Mutating a nanobody against an LXG domain-containing protein

The target is an LXG domain-containing protein from Lacticaseibacillus, or possibly one domain of it. The site lies almost entirely on helices, where charged side chains sit among hydrophobic ones.

Target sequence: MQTQDYVQCVNQELERLLVFETVFKEYAHTCSNIEKGNCLASENFERIHLYFTKNIIRFDRFVDQCAAVPAPSGYERFNQLLVNGLKGIREAVIDMLEAIQPDHVDHHQFATALQQQQSAREQINTAFEQINVPAF

Starting binder, a nanobody of 118 residues: EVQLVESGGGLVQPGRSLTLSCAASGFTLSSYRMGWYRQAPGKQRELVAAIFSGFINYADSVKGRFTISRDNAKNSIYLQMNSLRPEDTALYYCARRIIKVTRLVYVWGQGTQVTVSS

Computed backbone of the complex, before any changes:
């Protein structure tokens, strides 16, 4: 793959990642509202768990697609850090899903998962800052 | 055949240490999220520690006392348990978690018993 095509692909991947992360953040907010009683009658942990699951499956496919993109010469370590970071985010959002119980949220597990998501995002940021990737 | 085999459990006094081992076969352990779980009598199974790539997390009740590690050459994970307490008494399981089609799938080991008592 040519470097310019790879750079465009990665930029599109980061835009899609932002959309996924926004969706997961909205589900987290909805869980908090359900616990406080500040929610619509149609909002409950069973529905959020279902929607969260559907989006995790879509995110998993997205991560697989990102991992399948071949890195051009000089970008191998950058690509490794990017893909590992995306996989780290995947595992964190699965942990968030598993923290959602039928009648409450396991807040310790959810908070720990959020910290792991942020750590994985920082690994992606580190790939851009510490590794020489001049075409970005 | 995918298998996980735990070992290293036993009876120990409070304040002592144990190291649990989990050997994986039939798959490359480093490609997956691996976890240690425990189940005390009458309680639900709970996550103790998990490792994926460079990402590690612990249950609050074991932070600072337990350490998860991975040895890729031996295709194994470990749980170093220090400063053991009676409430750490449980059957400890190693597990692999993956997504398959529409659900999460776990592969579990048989478990190894840890008993902490005077």
């Amino acid at each position: 793959m040519q470097t310019q095509d790879y750079v465009q692909c990665v930029n599109q991947e980061l835009e899609r990642l932002l959309v996924f992360e926004t969706v997961f953040k909205e589900y987290a907010h909805t869980c908090s509202n359900i616990e406080k009683g500040n929610c619509l009658a149609s909002e409950n942990f069973e529905r959020i768990h279902l929607y969260f699951t559907k989006n995790i499956i879509r995110f998993d496919r997205f991560v697989d697609q990102c991992a399948a993109v071949p890195a051009p010469s000089g970008y191998e370590r950058f690509n490794q850090l990017l893909v590992n970071g995306l996989k780290g985010i995947r595992e964190a959002v699965i942990d968030m899903l598993e923290a959602i119980q039928p009648d409450h949220v396991d807040h310790h597990q959810f908070a720990t998962a959020l910290q792991q998501q942020q750590s994985a995002r920082e690994q992606i940021n580190t790939a851009f800052e510490q590794i020489n990737v001049p075409a970005f | 055949e995918v298998q996980l085999v735990e070992s290293g459990g036993g009876l120990v006094q409070p304040g002592r240490s144990l190291t649990l081992s989990c050997a994986a076969s039939g798959f490359t352990l480093s490609s997956y999220r691996m976890g240690w779980y425990r189940q005390a009598p009458g309680k639900q199974r709970e996550l103790v520690a998990a490792i994926f790539s460079g990402f590690i997390n612990y249950a609050d009740s074991v932070k600072g006392r337990f350490t998860i590690s991975r040895d890729n050459a031996k295709n194994s994970i470990y749980l170093q348990m220090n400063s053991l307490r009676p409430e750490d008494t449980a059957l400890y399981y190693c597990a692999r978690r993956i997504i398959k089609v529409t659900r999460l799938v776990y592969v579990w080991g048989q478990g190894t018993q840890v008993t902490v008592s005077s």

Every structure and outcome here reflects a computer model's view of the interface, not an experiment. Residues are numbered sequentially along each chain, not by an antibody scheme.

At the start, the binder's R33 in CDR1 and R97 in CDR3 face an acidic strip formed by target E91, D95 and E98. Nearby, F52 and F55 in CDR2 cover target G88.

Round 1 introduces F52Y, R97F and L104P. Bearing these mutations, the binder is predicted to bind much less strongly. Phenylalanine cannot replace R97's salt bridges to the acidic strip, and proline may distort CDR3 where L104 lay against target I94 and E98. The variant cannot be placed reliably on the target, and no single mutation can be blamed.

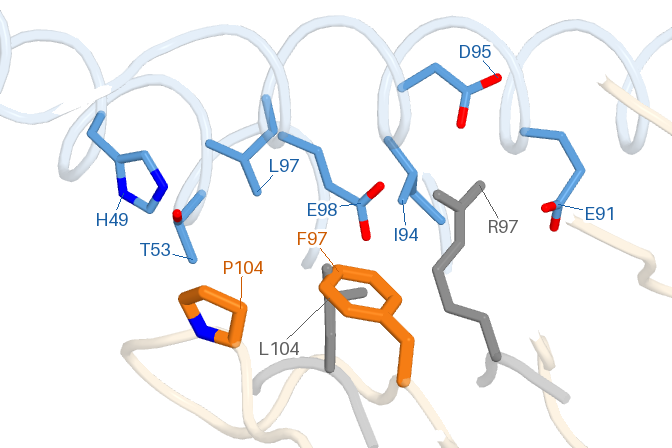
R97F and L104P near target E91, I94, D95 and E98, with old side chains gray, new ones orange and target residues blue. Each close-up shows one of several predicted models, with close polar atoms joined by dashes; the description keeps to bonds found in a majority of the models.

Round 2 returns to the starting design with R33N, F55N and Y106T. Think of this set as a large downgrade to predicted binding. R33 had a salt bridge to target D95, F55 rested against target G88, Q116, S119 and A120, and Y106 hydrogen-bonded to target E98. The smaller, neutral replacements probably fill these roles poorly, though no dependable complex emerges to show it.

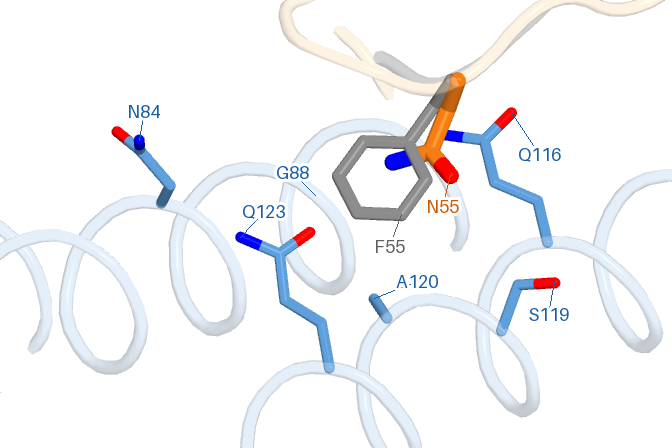
F55N, overlaid on the earlier pose, near target G88, Q116, S119 and A120.

Round 3 makes V101W in CDR3 of the starting design. For this variant, the modelled interface binds better. Tryptophan offers more hydrophobic surface than valine, but both only graze target I57, so the contacts do not explain the gain. V101W is carried forward.

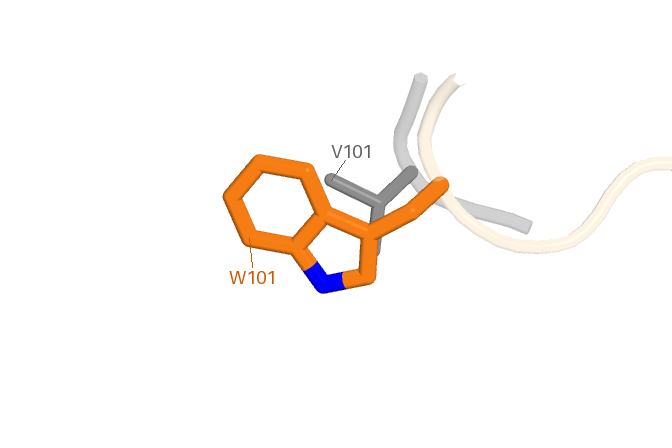
V101W, with no target residue close enough to be drawn.

Round 4 combines the reversal W101V with L104I and Y106S. With these mutations, the binder is expected to bind far less strongly than the best design so far, and its placement becomes uncertain. Besides giving up the tryptophan, it reshapes the side chain beside target I94, and serine is probably too short to keep tyrosine's hydrogen bond to target E98. The set is dropped.

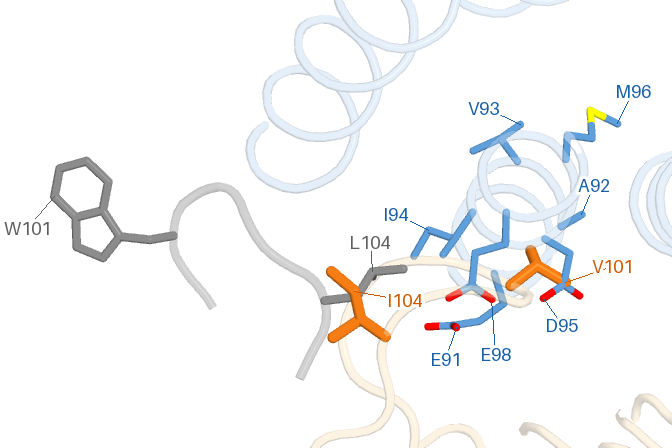
L104I and W101V, overlaid on the earlier pose, with target I94, D95 and E98.

Round 5 tries F52Y and S53D in CDR2 with Y106H in CDR3. Think of the trio as an upgrade to predicted binding. S53 only brushed target N84, whereas D53 forms a salt bridge with target K87. Y52 keeps the old ring's contact with target E91 but not those with K87 and G88, and H106 preserves the hydrogen bond to target E98.

The binder also shifts. Its R33 trades a salt bridge with target D95 for one with E91, meets target I94 and approaches the like charge of target R90, while its F55 leaves target Q116 and S119. The charge pair at D53 is a plausible source of the gain, but this round does not isolate it. All three mutations are kept.

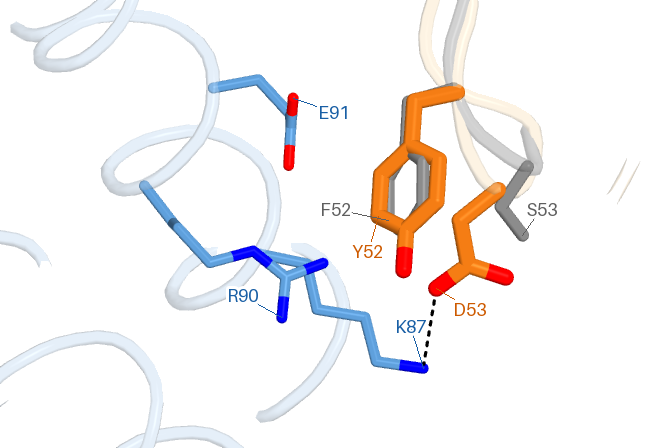
F52Y and S53D near target K87, R90 and E91, with the old binder overlaid on the new pose.

Round 6 makes N57H in CDR2. For this variant, the computed interface binds about the same. In the shifted pose, N57 hydrogen-bonds to target D95 and Q116, and histidine does likewise, which may be why little changes. The ring adds contact with target E91 and D95, while the binder's framework D60 loses its snug fit against target T112. N57 stays.

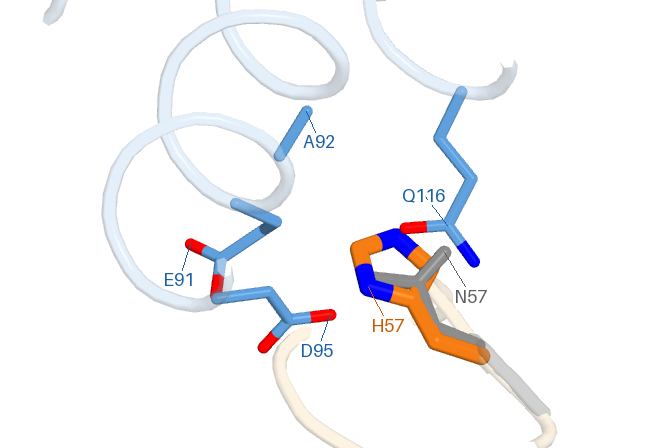
N57H near target E91, D95 and Q116.

Round 7 makes Y52W. Bearing this mutation, the binder is predicted to bind much less strongly. Y52 rests against target E91, but with tryptophan no trustworthy arrangement is found. The double ring may be too bulky for this part of CDR2, and tyrosine remains.

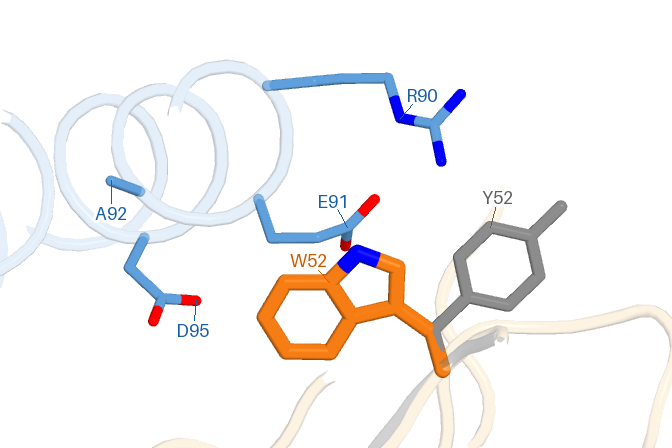
Y52W, overlaid on the earlier pose, near target R90, E91 and D95.

Round 8 makes L104Y in CDR3. Think of it as a steep downgrade to modelled binding. Leucine lay against target E98, whereas tyrosine finds no lasting partner. Binder R33, I99 and T102 also lose close contact with target E91, I57 and L50, respectively, and binder R103 now meets target P102. The larger side chain seems to unseat the loop, and L104 is retained.

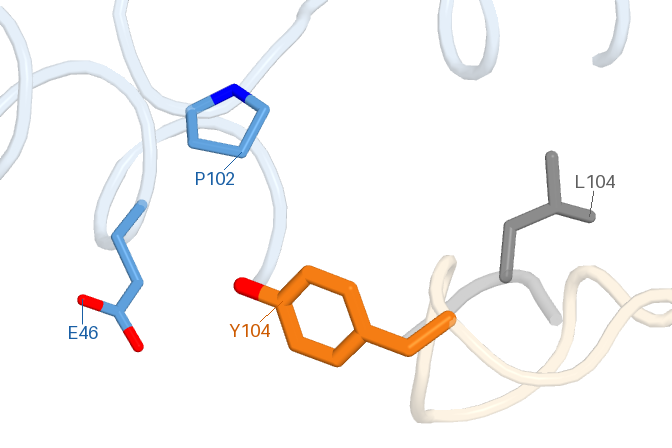
L104Y with target E46 and P102, the old binder overlaid on the new pose.

Round 9 makes N57D. For this variant, the interface is predicted to bind far worse, with no reliable bound structure. Aspartate has nearly the shape of asparagine, but it replaces a hydrogen bond donor with a negative charge beside target D95. Repulsion is a likely cause, consistent with the tolerance for histidine, which can still donate. The mutation is discarded.

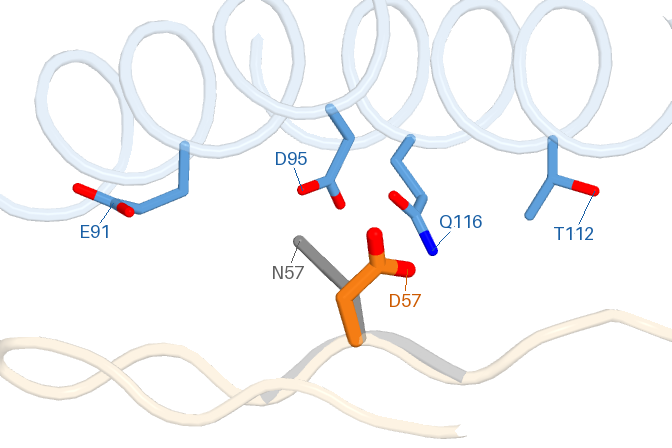
N57D, overlaid on the earlier pose, near target E91, D95 and Q116.

Round 10 combines Y52W, W101I and R103Q. Carrying these, the binder is expected to bind much less strongly, and its position is unresolved. In the best design so far, W101 now leans on target K54 and I57, while R103 only skims target H49 and T53. Y52W alone caused a large drop, so we learn only that the other two mutations do not rescue it. None is kept.

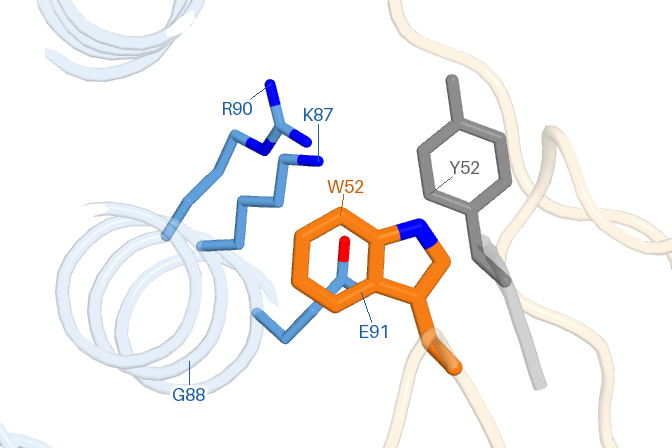
Y52W near target K87, G88, R90 and E91.

Round 11 makes F55I in CDR2. Count this as an upgrade to predicted binding. Isoleucine gives up phenylalanine's contact with target N84 but still covers K87, G88 and E91. Meanwhile, binder D53 settles against target K87, and binder R33 gains a salt bridge to target D60. A more compact hydrophobic side chain may let these charged residues seat better. F55I joins the best design so far.

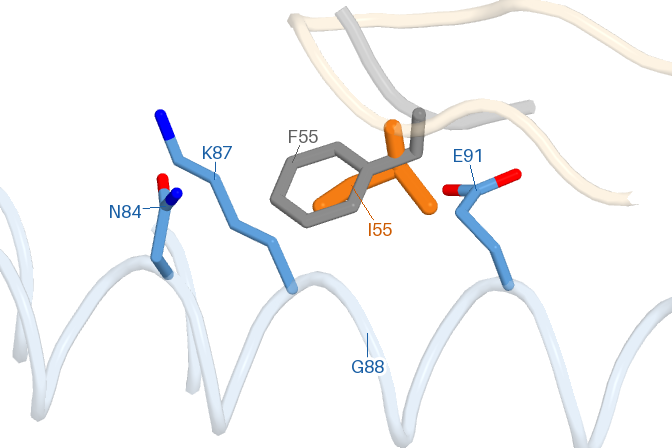
F55I near target N84, K87, G88 and E91.

Round 12 makes Y52H. For this variant, the modelled interface binds much as before. Histidine lies against target E91 as tyrosine did, although binder R33 loses some contact with that glutamate. Together with round 7, this suggests that the position has room for a single ring but not a double one. Y52 stays.

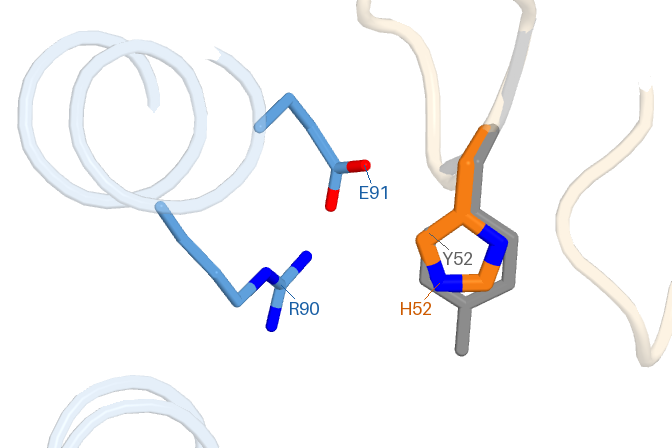
Y52H near target R90 and E91.

Round 13 introduces D53S, N57Q and H106D. Bearing these mutations, the binder is computed to bind far less strongly and has no well-defined placement. Serine cannot keep the salt bridges that D53 now makes with target K87 and R90. Glutamine lengthens the side chain beside target Q116, and aspartate puts a negative charge where H106 hydrogen-bonded to target E98. Any of these could contribute, and all are dropped.

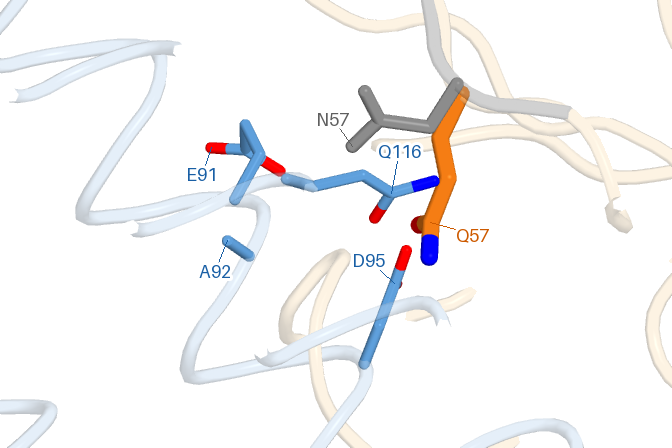
N57Q, overlaid on the earlier pose, near target E91, D95 and Q116.

Round 14 makes R103K in CDR3. Think of it as roughly neutral for predicted binding. Both side chains are positive and make only glancing contact with target H49 and T53, so little seems to depend on the choice. R103 remains.

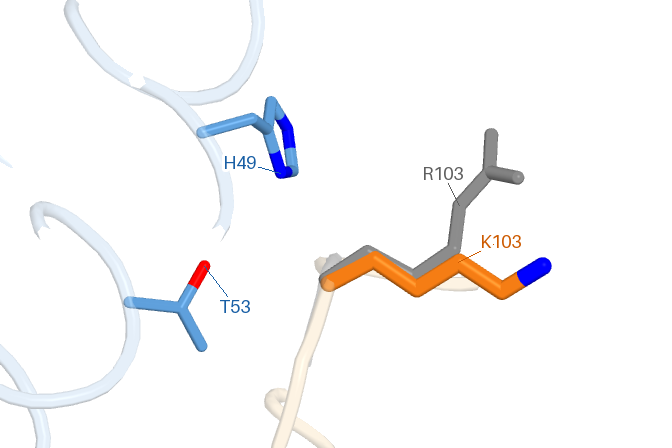
R103K near target H49 and T53.

Round 15 makes D53S alone. For this variant, the interface is predicted to bind far worse, and no credible complex forms. This isolates position 53, suggesting that the design depends on the aspartate's pairing with target K87 and R90, even though the starting pose accommodated serine. D53 is kept.

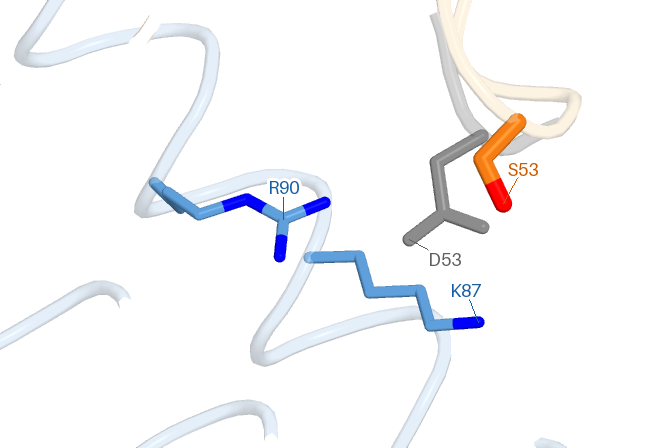
D53S, overlaid on the earlier pose, near target K87 and R90.

The best design overall comes from round 11 and carries F52Y, S53D, F55I, V101W and Y106H. It is predicted to bind far better than the start, with a confidently modelled interface.

Final sequence: EVQLVESGGGLVQPGRSLTLSCAASGFTLSSYRMGWYRQAPGKQRELVAAIYDGIINYADSVKGRFTISRDNAKNSIYLQMNSLRPEDTALYYCARRIIKWTRLVHVWGQGTQVTVSS

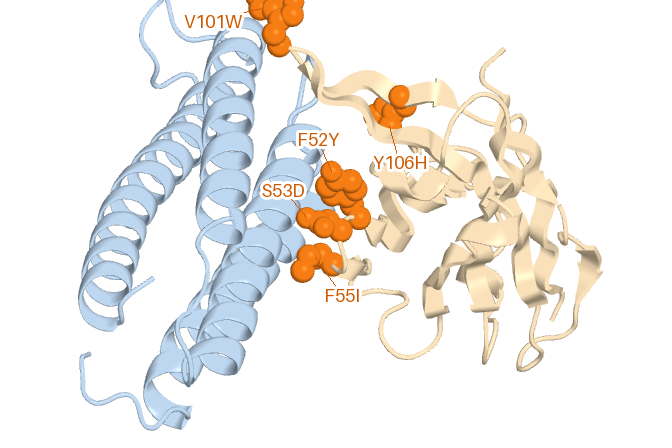
The final complex, with the target pale blue, the binder pale orange and side chains that differ from the start as orange spheres.

Against this target, the predictions favor matched charges and closely fitting side chains. In the binder's CDR2, they favor aspartate at 53 facing target K87 and R90, a single ring at 52 against target E91, and compact, hydrophobic isoleucine at 55 over target G88. Position 57, beside target Q116, suits a hydrogen bond donor such as asparagine or histidine.

Elsewhere, the favored design pairs binder R33 with target D60 and E91, and binder R97 with target D95 and E98. Binder H106 and framework Y37 hydrogen-bond to target E98, and binder I99 covers target I57 and I94, though none of these positions was tested alone. Single mutations support tryptophan over valine at binder position 101, and either arginine or lysine at 103. The predictions argue against tryptophan at 52, tyrosine at 104, a negative charge at 57 and losing the negative charge at 53.